# Reading a Strand-and-Helix Interface on Immunity Protein 50

## The starting design and its seat

The target was immunity protein 50 from Pseudomonas, and the sequence used may be one domain of it. The binder was a minibinder of 63 residues. All structures and binding effects described here were computed, the effects from a structure prediction model's scoring of each interface, and nothing was measured.

Target sequence: MWTSLISDKKQWISVFGDKYTPKSLNISYAIFKDNSIKLKLYAPIEENKCPEKWLSNEHNKYEFELLFNQVCDVKISNFSFYGPIHIDITNNKNQNDIHIEINNYCKLACTAQSISAINIKAYHNDNSA

Starting binder sequence: SHEILSLKATEKERKGHKWVIVEIRVRLPSGEEKFFVIVPPGPKNAEEAAEKAKELVAEELAQ

Predicted structure:
């Protein structure tokens, strides 16, 4: 349950509750800058694990940014950042070992000192993009 | 306001999947240079992907 390793989980817990990990997660884009990696992720709203306001406003999807800070040992094969994403994060002492597979194709591995989930927003989109 | 020093957009395709890798180097008003590698959403041609990547860089620098 990689979401337990998010630093400063106030917004995540406020939105999704104590122990939530997305069942289905997709990546829209990636930004590599300095020693950080930012992934823009989105998922369908799970009605039993979201704010009531999202449902009353007829939102059906949400997005957020997953930021890996102070990354090192970055390895990427089959460089492609679109589609379904599977995230596996293991805390090893003072570092997070990150293993990501995208669209059963791209593999990204790195270590990061901290992980942030920020800018959580809901919206409505009838398309699967 | 930043200045774009260079931009390189590379189209990729494999097994029916298309994506674009955009490398952008900028100079900030302070004189500091920054380098971005962006895989933008949406358009899969170099010209449109470059425009989207420039928008993403501007948003990132405004933070």
């Amino acid at each position: 349950m990689w979401t337990s390793l998010i630093s400063d989980k106030k917004q995540w817990i406020s939105v999704f509750g104590d122990k939530y990990t997305p069942k289905s997660l997709n990546i829209s884009y990636a930004i590599f800058k300095d020693n950080s990696i930012k992934l823009k992720l989105y998922a369908p709203i799970e009605e039993n694990k979201c704010p009531e306001k999202w449902l009353s406003n007829e939102h059906n999807k949400y997005e957020f940014e997953l930021l890996f800070n102070q990354v090192c040992d970055v390895k990427i094969s089959n460089f492609s950042f679109y589609g379904p994403i599977h995230i596996d994060i293991t805390n090893n002492k003072n570092q997070n070992d990150i293993h990501i597979e995208i669209n059963n194709y791209c593999k990204l591995a790195c270590t990061a000192q901290s992980i942030s989930a920020i800018n959580i927003k809901a919206y409505h989109n009838d398309n699967s993009a | 306001s930043h200045e774009i020093l260079s931009l390189k957009a590379t189209e990729k395709e494999r097994k029916g999947h298309k994506w674009v890798i955009v490398e952008i180097r900028v100079r900030l008003p302070s004189g500091e240079e920054k380098f971005f590698v962006i895989v933008p959403p949406g358009p899969k041609n170099a010209e449109e992907a470059a425009e989207k990547a420039k928008e993403l860089v501007a948003e990132e620098l405004a933070q």

In the predicted complex, the binder laid three strands and a helix against the target. Its third strand ran beside a target strand: V37 and V39 formed backbone hydrogen bonds with the target's F32 and A30, while I38 packed on the target's I31 and P41 on its Y29. In strand 2, W19 and I21 packed on the target's F79, and the side chain of W19 also hydrogen-bonded to the backbone of F79. R14, in strand 1, hydrogen-bonded to the target's Y105 and packed against it.

Charge framed this greasy center. The binder's K34 formed a salt bridge with the target's D34, and E60, on the helix, formed salt bridges with the target's K33 and K38. Nearby on the helix, L56 packed on the target's Y29. In what follows, each variant is compared with the reference, meaning the best predicted design up to that point.

## Strand 1, strand 3 and the helix

The first variant combined R14W in strand 1 with P41T near the end of strand 3. It was a far poorer predicted binder than the reference, which stayed as it was. R14 had hydrogen-bonded to the target's Y105, and P41 had packed on the target's Y29. The model could not place the variant with confidence, so its new contacts cannot be read. Tryptophan lacks arginine's charge, which may have mattered, but the pair does not show which edit did the harm.

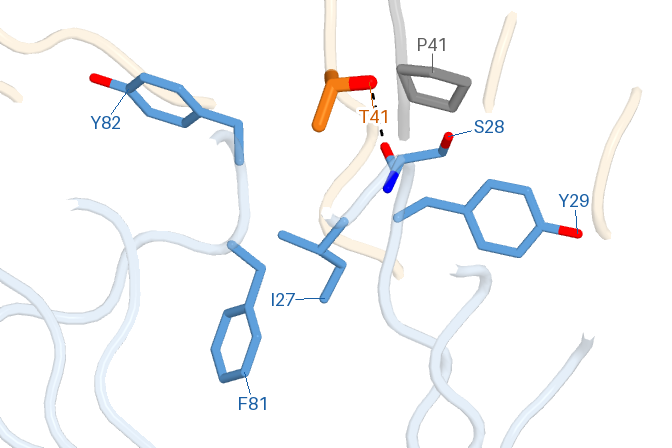
Close-up of P41T, with the old side chain in gray, the new one in orange and the target's residues, including Y29 and S28, in blue. Throughout, dashed lines are the polar contacts of just the one model drawn; the text follows the consensus of the predictions, so the two can differ.

The next variant paired I38L in strand 3 with E60D on the helix. Its predicted affinity was essentially unchanged, and neither edit was carried forward. L38 still packed on the target's I31, as I38 had. D60 kept the salt bridges to the target's K33 and K38 but no longer packed on K33. Aspartate is shorter than glutamate but carries the same negative charge, which probably explains why those bridges survived. Elsewhere, R14 and W19 lost their packing on the target's Y105, while Q63 gained a hydrogen bond to K38.

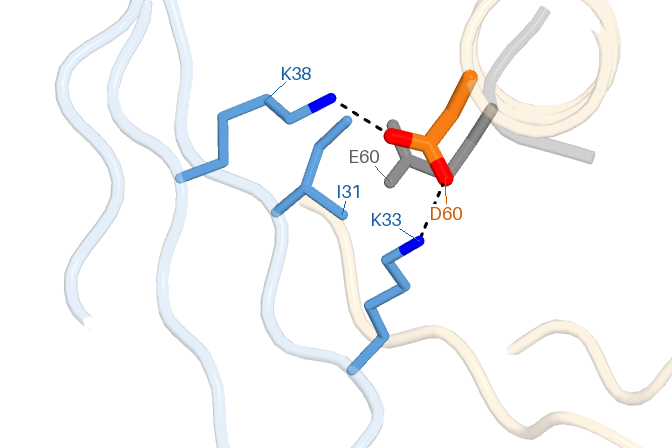
Close-up of E60D beside the target's I31, K33 and K38.

R14S was then tried together with I38L. The pair was computed to be unfavorable, and the reference kept both R14 and I38. Serine is much smaller than arginine and uncharged, so it probably could not replace R14's hydrogen bond and packing on the target's Y105. No confident placement was available to check this. I38L had also been present in the neutral pair before, which hints that R14S was the costlier edit without proving it.

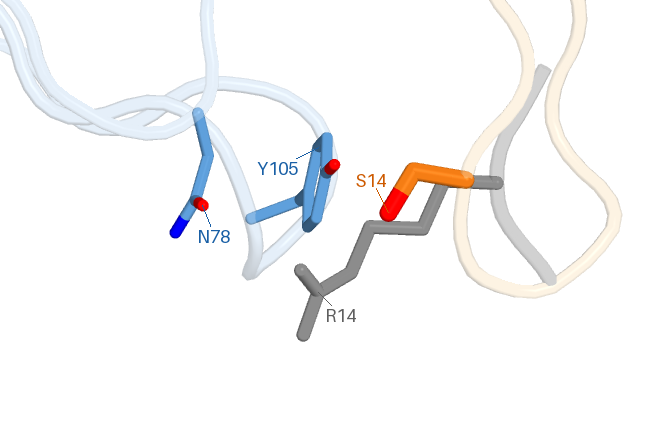
Close-up of R14S, laid onto the earlier design's pose, near the target's N78 and Y105.

Another variant joined R14S to L56S on the helix. Predicted affinity decreased sharply, and the reference again stood. Two contacts were at stake: R14 with the target's Y105, and L56 with the target's Y29. Serine is small and polar, a weak substitute for leucine against an aromatic ring, so both sites may have suffered. With the variant's pose uncertain, the loss cannot be divided between them.

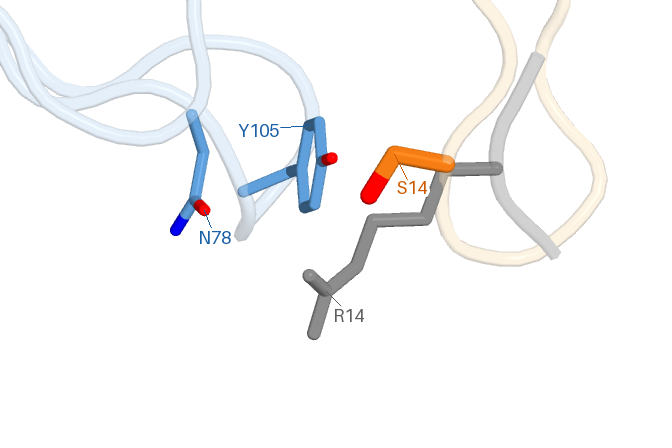
Close-up of R14S, laid onto the earlier design's pose, near the target's N78 and Y105.

## Strand 2 and the end of strand 3

H2Y, in the loop at the start of the chain, came together with W19Y in strand 2. This variant was a poorer predicted binder, and neither edit was kept. H2 had no steady contact with the target, whereas W19 packed on the target's F79, S80 and Y105 and hydrogen-bonded to the backbone of F79. Tyrosine is aromatic too, but smaller, and may have covered less of that surface. The variant had no reliable pose, and H2Y was never tested apart from W19Y.

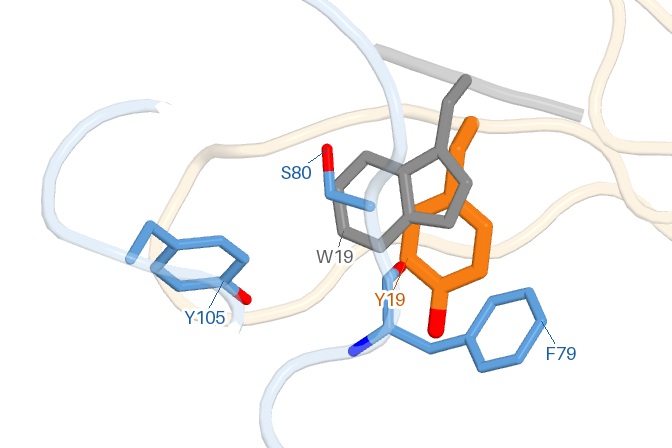
Close-up of W19Y beside the target's F79, S80 and Y105.

P41V was made alone, near the end of strand 3. The predicted effect was positive, and V41 became part of the reference. P41 had packed on the target's Y29. V41 instead packed on the target's I27, S28 and F81, and its backbone hydrogen-bonded with S28. Proline's ring restricts backbone hydrogen bonding and valine's side chain does not, which likely helped the strand pair further along the target. The gain came even though W19 lost its hydrogen bond to F79 and its packing on Y105.

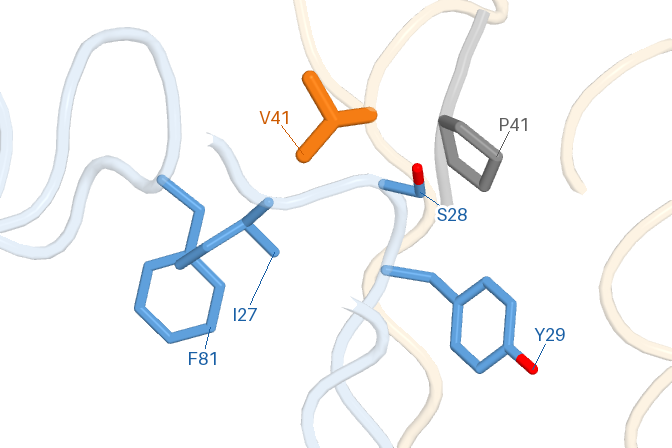
Close-up of P41V beside the target's I27, S28, Y29 and F81.

## The faces of strands 2 and 3, and the helix acid

H17M in strand 2 was combined with V37Y in strand 3. The result was a far poorer predicted binder, so H17 and V37 remained. In the reference, H17 packed on the target's Y82, while V37 packed on the target's F32 and formed a backbone hydrogen bond with it. Tyrosine is much larger than valine and could have crowded this site, but the variant was not placed confidently, and the pair alone cannot assign blame.

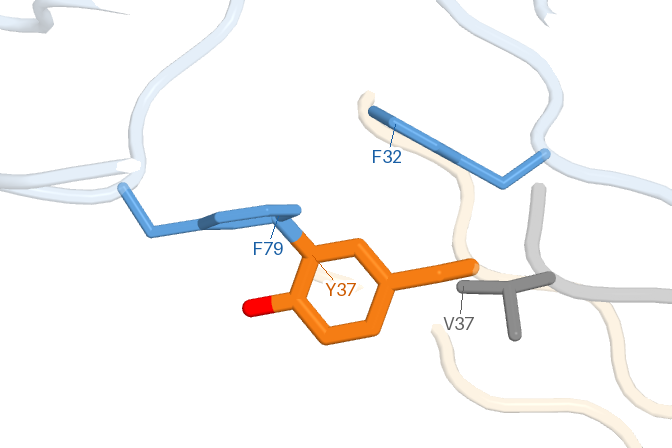
Close-up of V37Y near the target's F32 and F79.

E60Q, on the helix, was a single edit. It was computed to be unfavorable, and E60 was retained. Glutamine kept the packing on the target's I31 but lost the packing on K38 and the salt bridges to K33 and K38. Since glutamine is close to glutamate in size but has no charge, the missing negative charge is the likeliest reason.

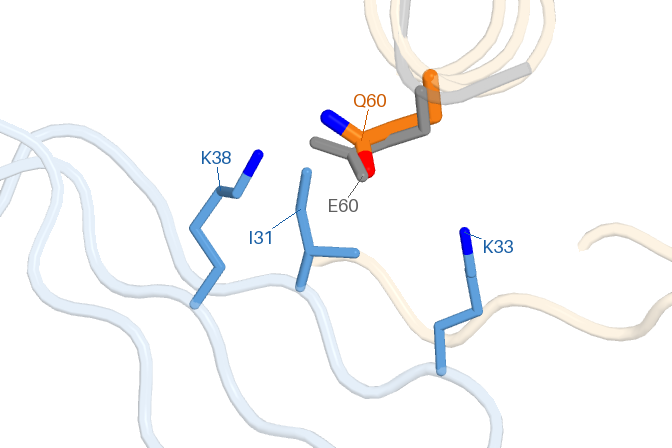
Close-up of E60Q beside the target's I31, K33 and K38.

V39L changed the middle of strand 3. Predicted affinity fell by a wide margin, and the reference kept V39. That valine had packed on the target's F79 and F81 while its backbone hydrogen-bonded with A30. Leucine is just as greasy but larger, so the trouble may have been room rather than polarity. The model gave no trustworthy pose that would settle the point.

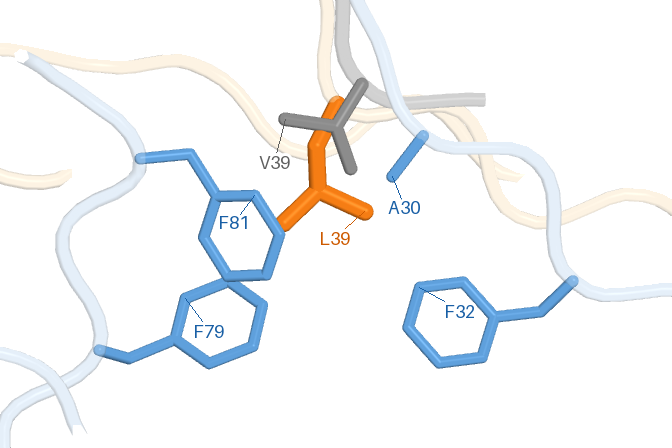
Close-up of V39L beside the target's A30, F32, F79 and F81.

H17M returned, this time alone. It was a far poorer predicted binder, and H17 stayed in place. This single edit was therefore enough to cause a large predicted loss, which leaves the share of V37Y in the earlier pair unknown. H17 had packed on the target's Y82. Methionine is neither aromatic nor able to hydrogen-bond as histidine can, and it was perhaps a poorer partner for that tyrosine, although the variant's own contacts could not be read.

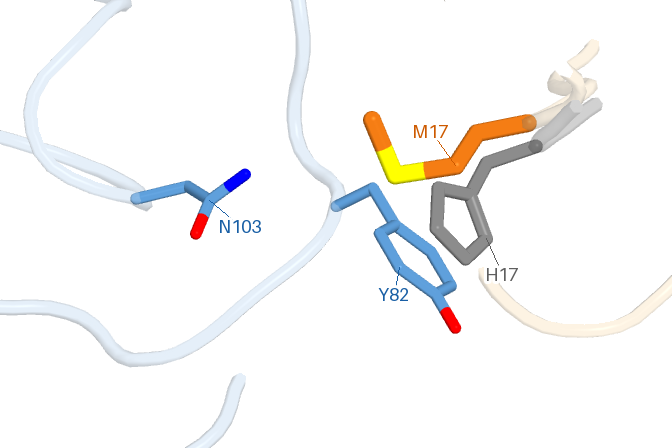
Close-up of H17M near the target's Y82 and N103.

## Strand 2 and position 56 on the helix

I21T in strand 2 was paired with L56Y on the helix. The predicted effect was strongly negative, and neither edit went forward. I21 had packed on the target's F79, and L56 on the target's Y29. Threonine is more polar than isoleucine and may have suited the phenylalanine less well, while tyrosine is bulkier than leucine. Without a confident pose, the two possibilities could not be separated here.

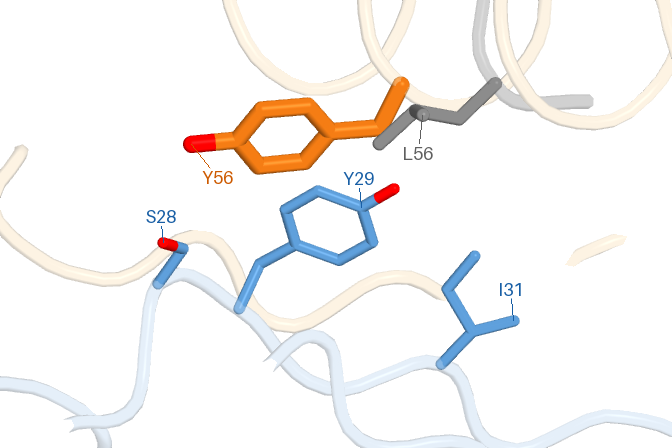
Close-up of L56Y near the target's S28, Y29 and I31.

L56Y was next made by itself. It too was a far poorer predicted binder, and L56 was kept. Y56 still packed on the target's Y29, so that contact alone did not secure the interface. What disappeared was nearby: E60 no longer packed on the target's I31 and K38. The larger tyrosine may have disturbed the helix's fit.

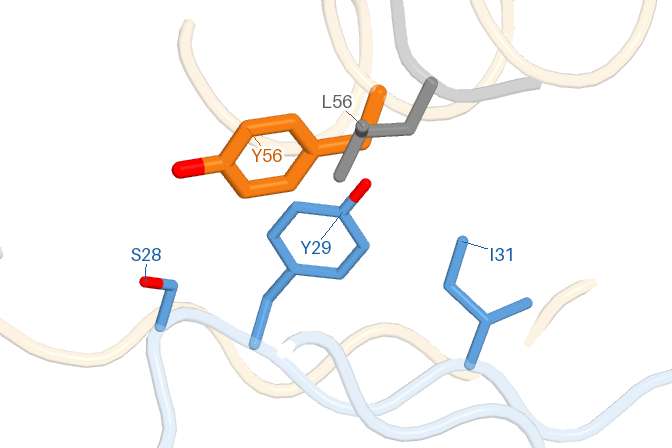
Close-up of L56Y beside the target's S28, Y29 and I31.

L56W put a still larger aromatic residue at the same position. Predicted affinity dropped steeply, and the reference did not change. L56 had packed on the target's Y29, but the tryptophan variant had no dependable pose. Its result fits the idea that this site has little room for a big ring.

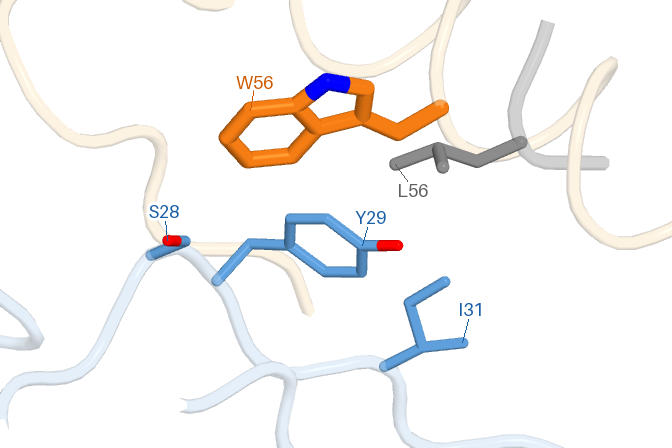
Close-up of L56W near the target's S28, Y29 and I31.

## Strand 3 beside the target's Y29

E32K and P40L, both in strand 3, were introduced together. The variant was a far better predicted binder, and both edits entered the reference. P40 had made only slight contact with the target's S28 and Y29, whereas L40 packed on Y29, as a larger, flexible greasy side chain plausibly would. R14 also gained a hydrogen bond to the target's Y82 and packing on it, and W19 gained packing on F81, while V37 lost its packing on F32. Neither E32 nor K32 had steady contact with the target, but the two edits were never separated, so P40L cannot claim all the credit.

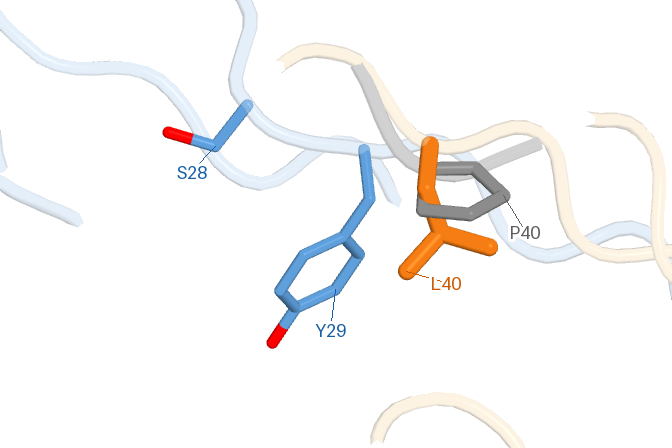
Close-up of P40L beside the target's S28 and Y29.

I21V in strand 2 was tried with K52R on the helix. Predicted affinity stayed level, and the reference kept I21 and K52. V21 packed on the target's F79 just as I21 had, and both side chains are greasy and similar in size. R52 only grazed the target's Y29, and L56 lost its packing on I31.

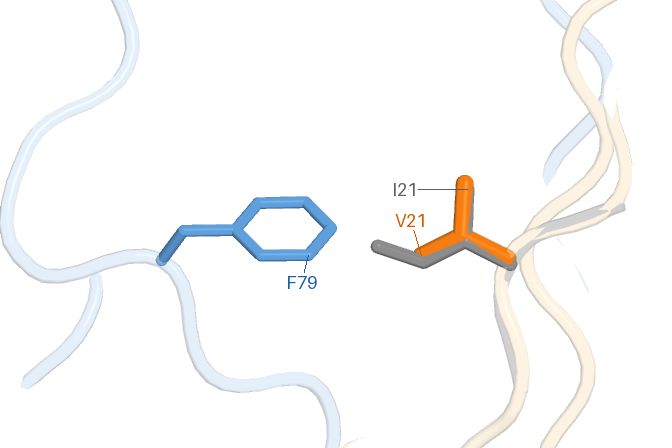
Close-up of I21V beside the target's F79.

L40W replaced the newly acquired leucine. This was a poorer predicted binder, and L40 remained. W40 still packed on the target's Y29, and V39 even gained packing on F32, so the contacts do not explain the decline. Tryptophan's greater bulk is one possible cause.

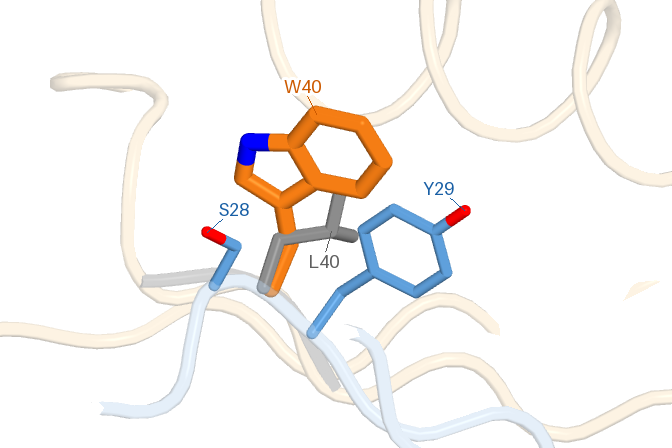
Close-up of L40W beside the target's S28 and Y29.

## The complete interface

The best predicted design was the reference carrying P41V, E32K and P40L. It was computed to be far more favorable than the starting design, and its predicted interface was confident.

Final binder sequence: SHEILSLKATEKERKGHKWVIVEIRVRLPSGKEKFFVIVLVGPKNAEEAAEKAKELVAEELAQ

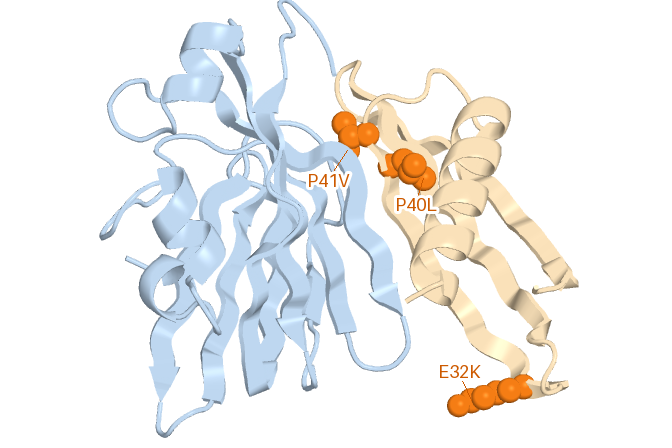
The whole final complex, with the target in pale blue, the binder in pale orange and the side chains that differ from the start as orange spheres.

## What this target wants from a binder

The predictions favor a binder strand that pairs with the target's strand from S28 to F32 and presents compact, greasy side chains. At position 41, valine was favored over proline; threonine was tried only alongside R14W. At position 39, valine was strongly favored over leucine. At position 40, leucine was favored over tryptophan, and it arrived in a much improved variant, though together with E32K.

Against the target's F79 to Y82, the predictions favor W19, H17 and a greasy residue at 21. Methionine at 17 was strongly disfavored. Tyrosine at 19 fared worse, but only together with H2Y. Isoleucine and valine looked interchangeable at 21, with K52R also present, while threonine there was never tested alone.

On the helix, the predictions favor leucine at 56, facing the target's Y29, and disfavor tyrosine or tryptophan. Position 60 calls for a negative charge to meet the target's K33 and K38: glutamine lost ground, while aspartate held level in a pair with I38L.

Arginine at 14 appears useful beside the target's Y105 and Y82, since every variant that replaced it was predicted to be poorer, but each also carried a second edit. The main things to avoid are bulky rings at 56, loss of the acid at 60, and the assumption that keeping one contact keeps the predicted affinity.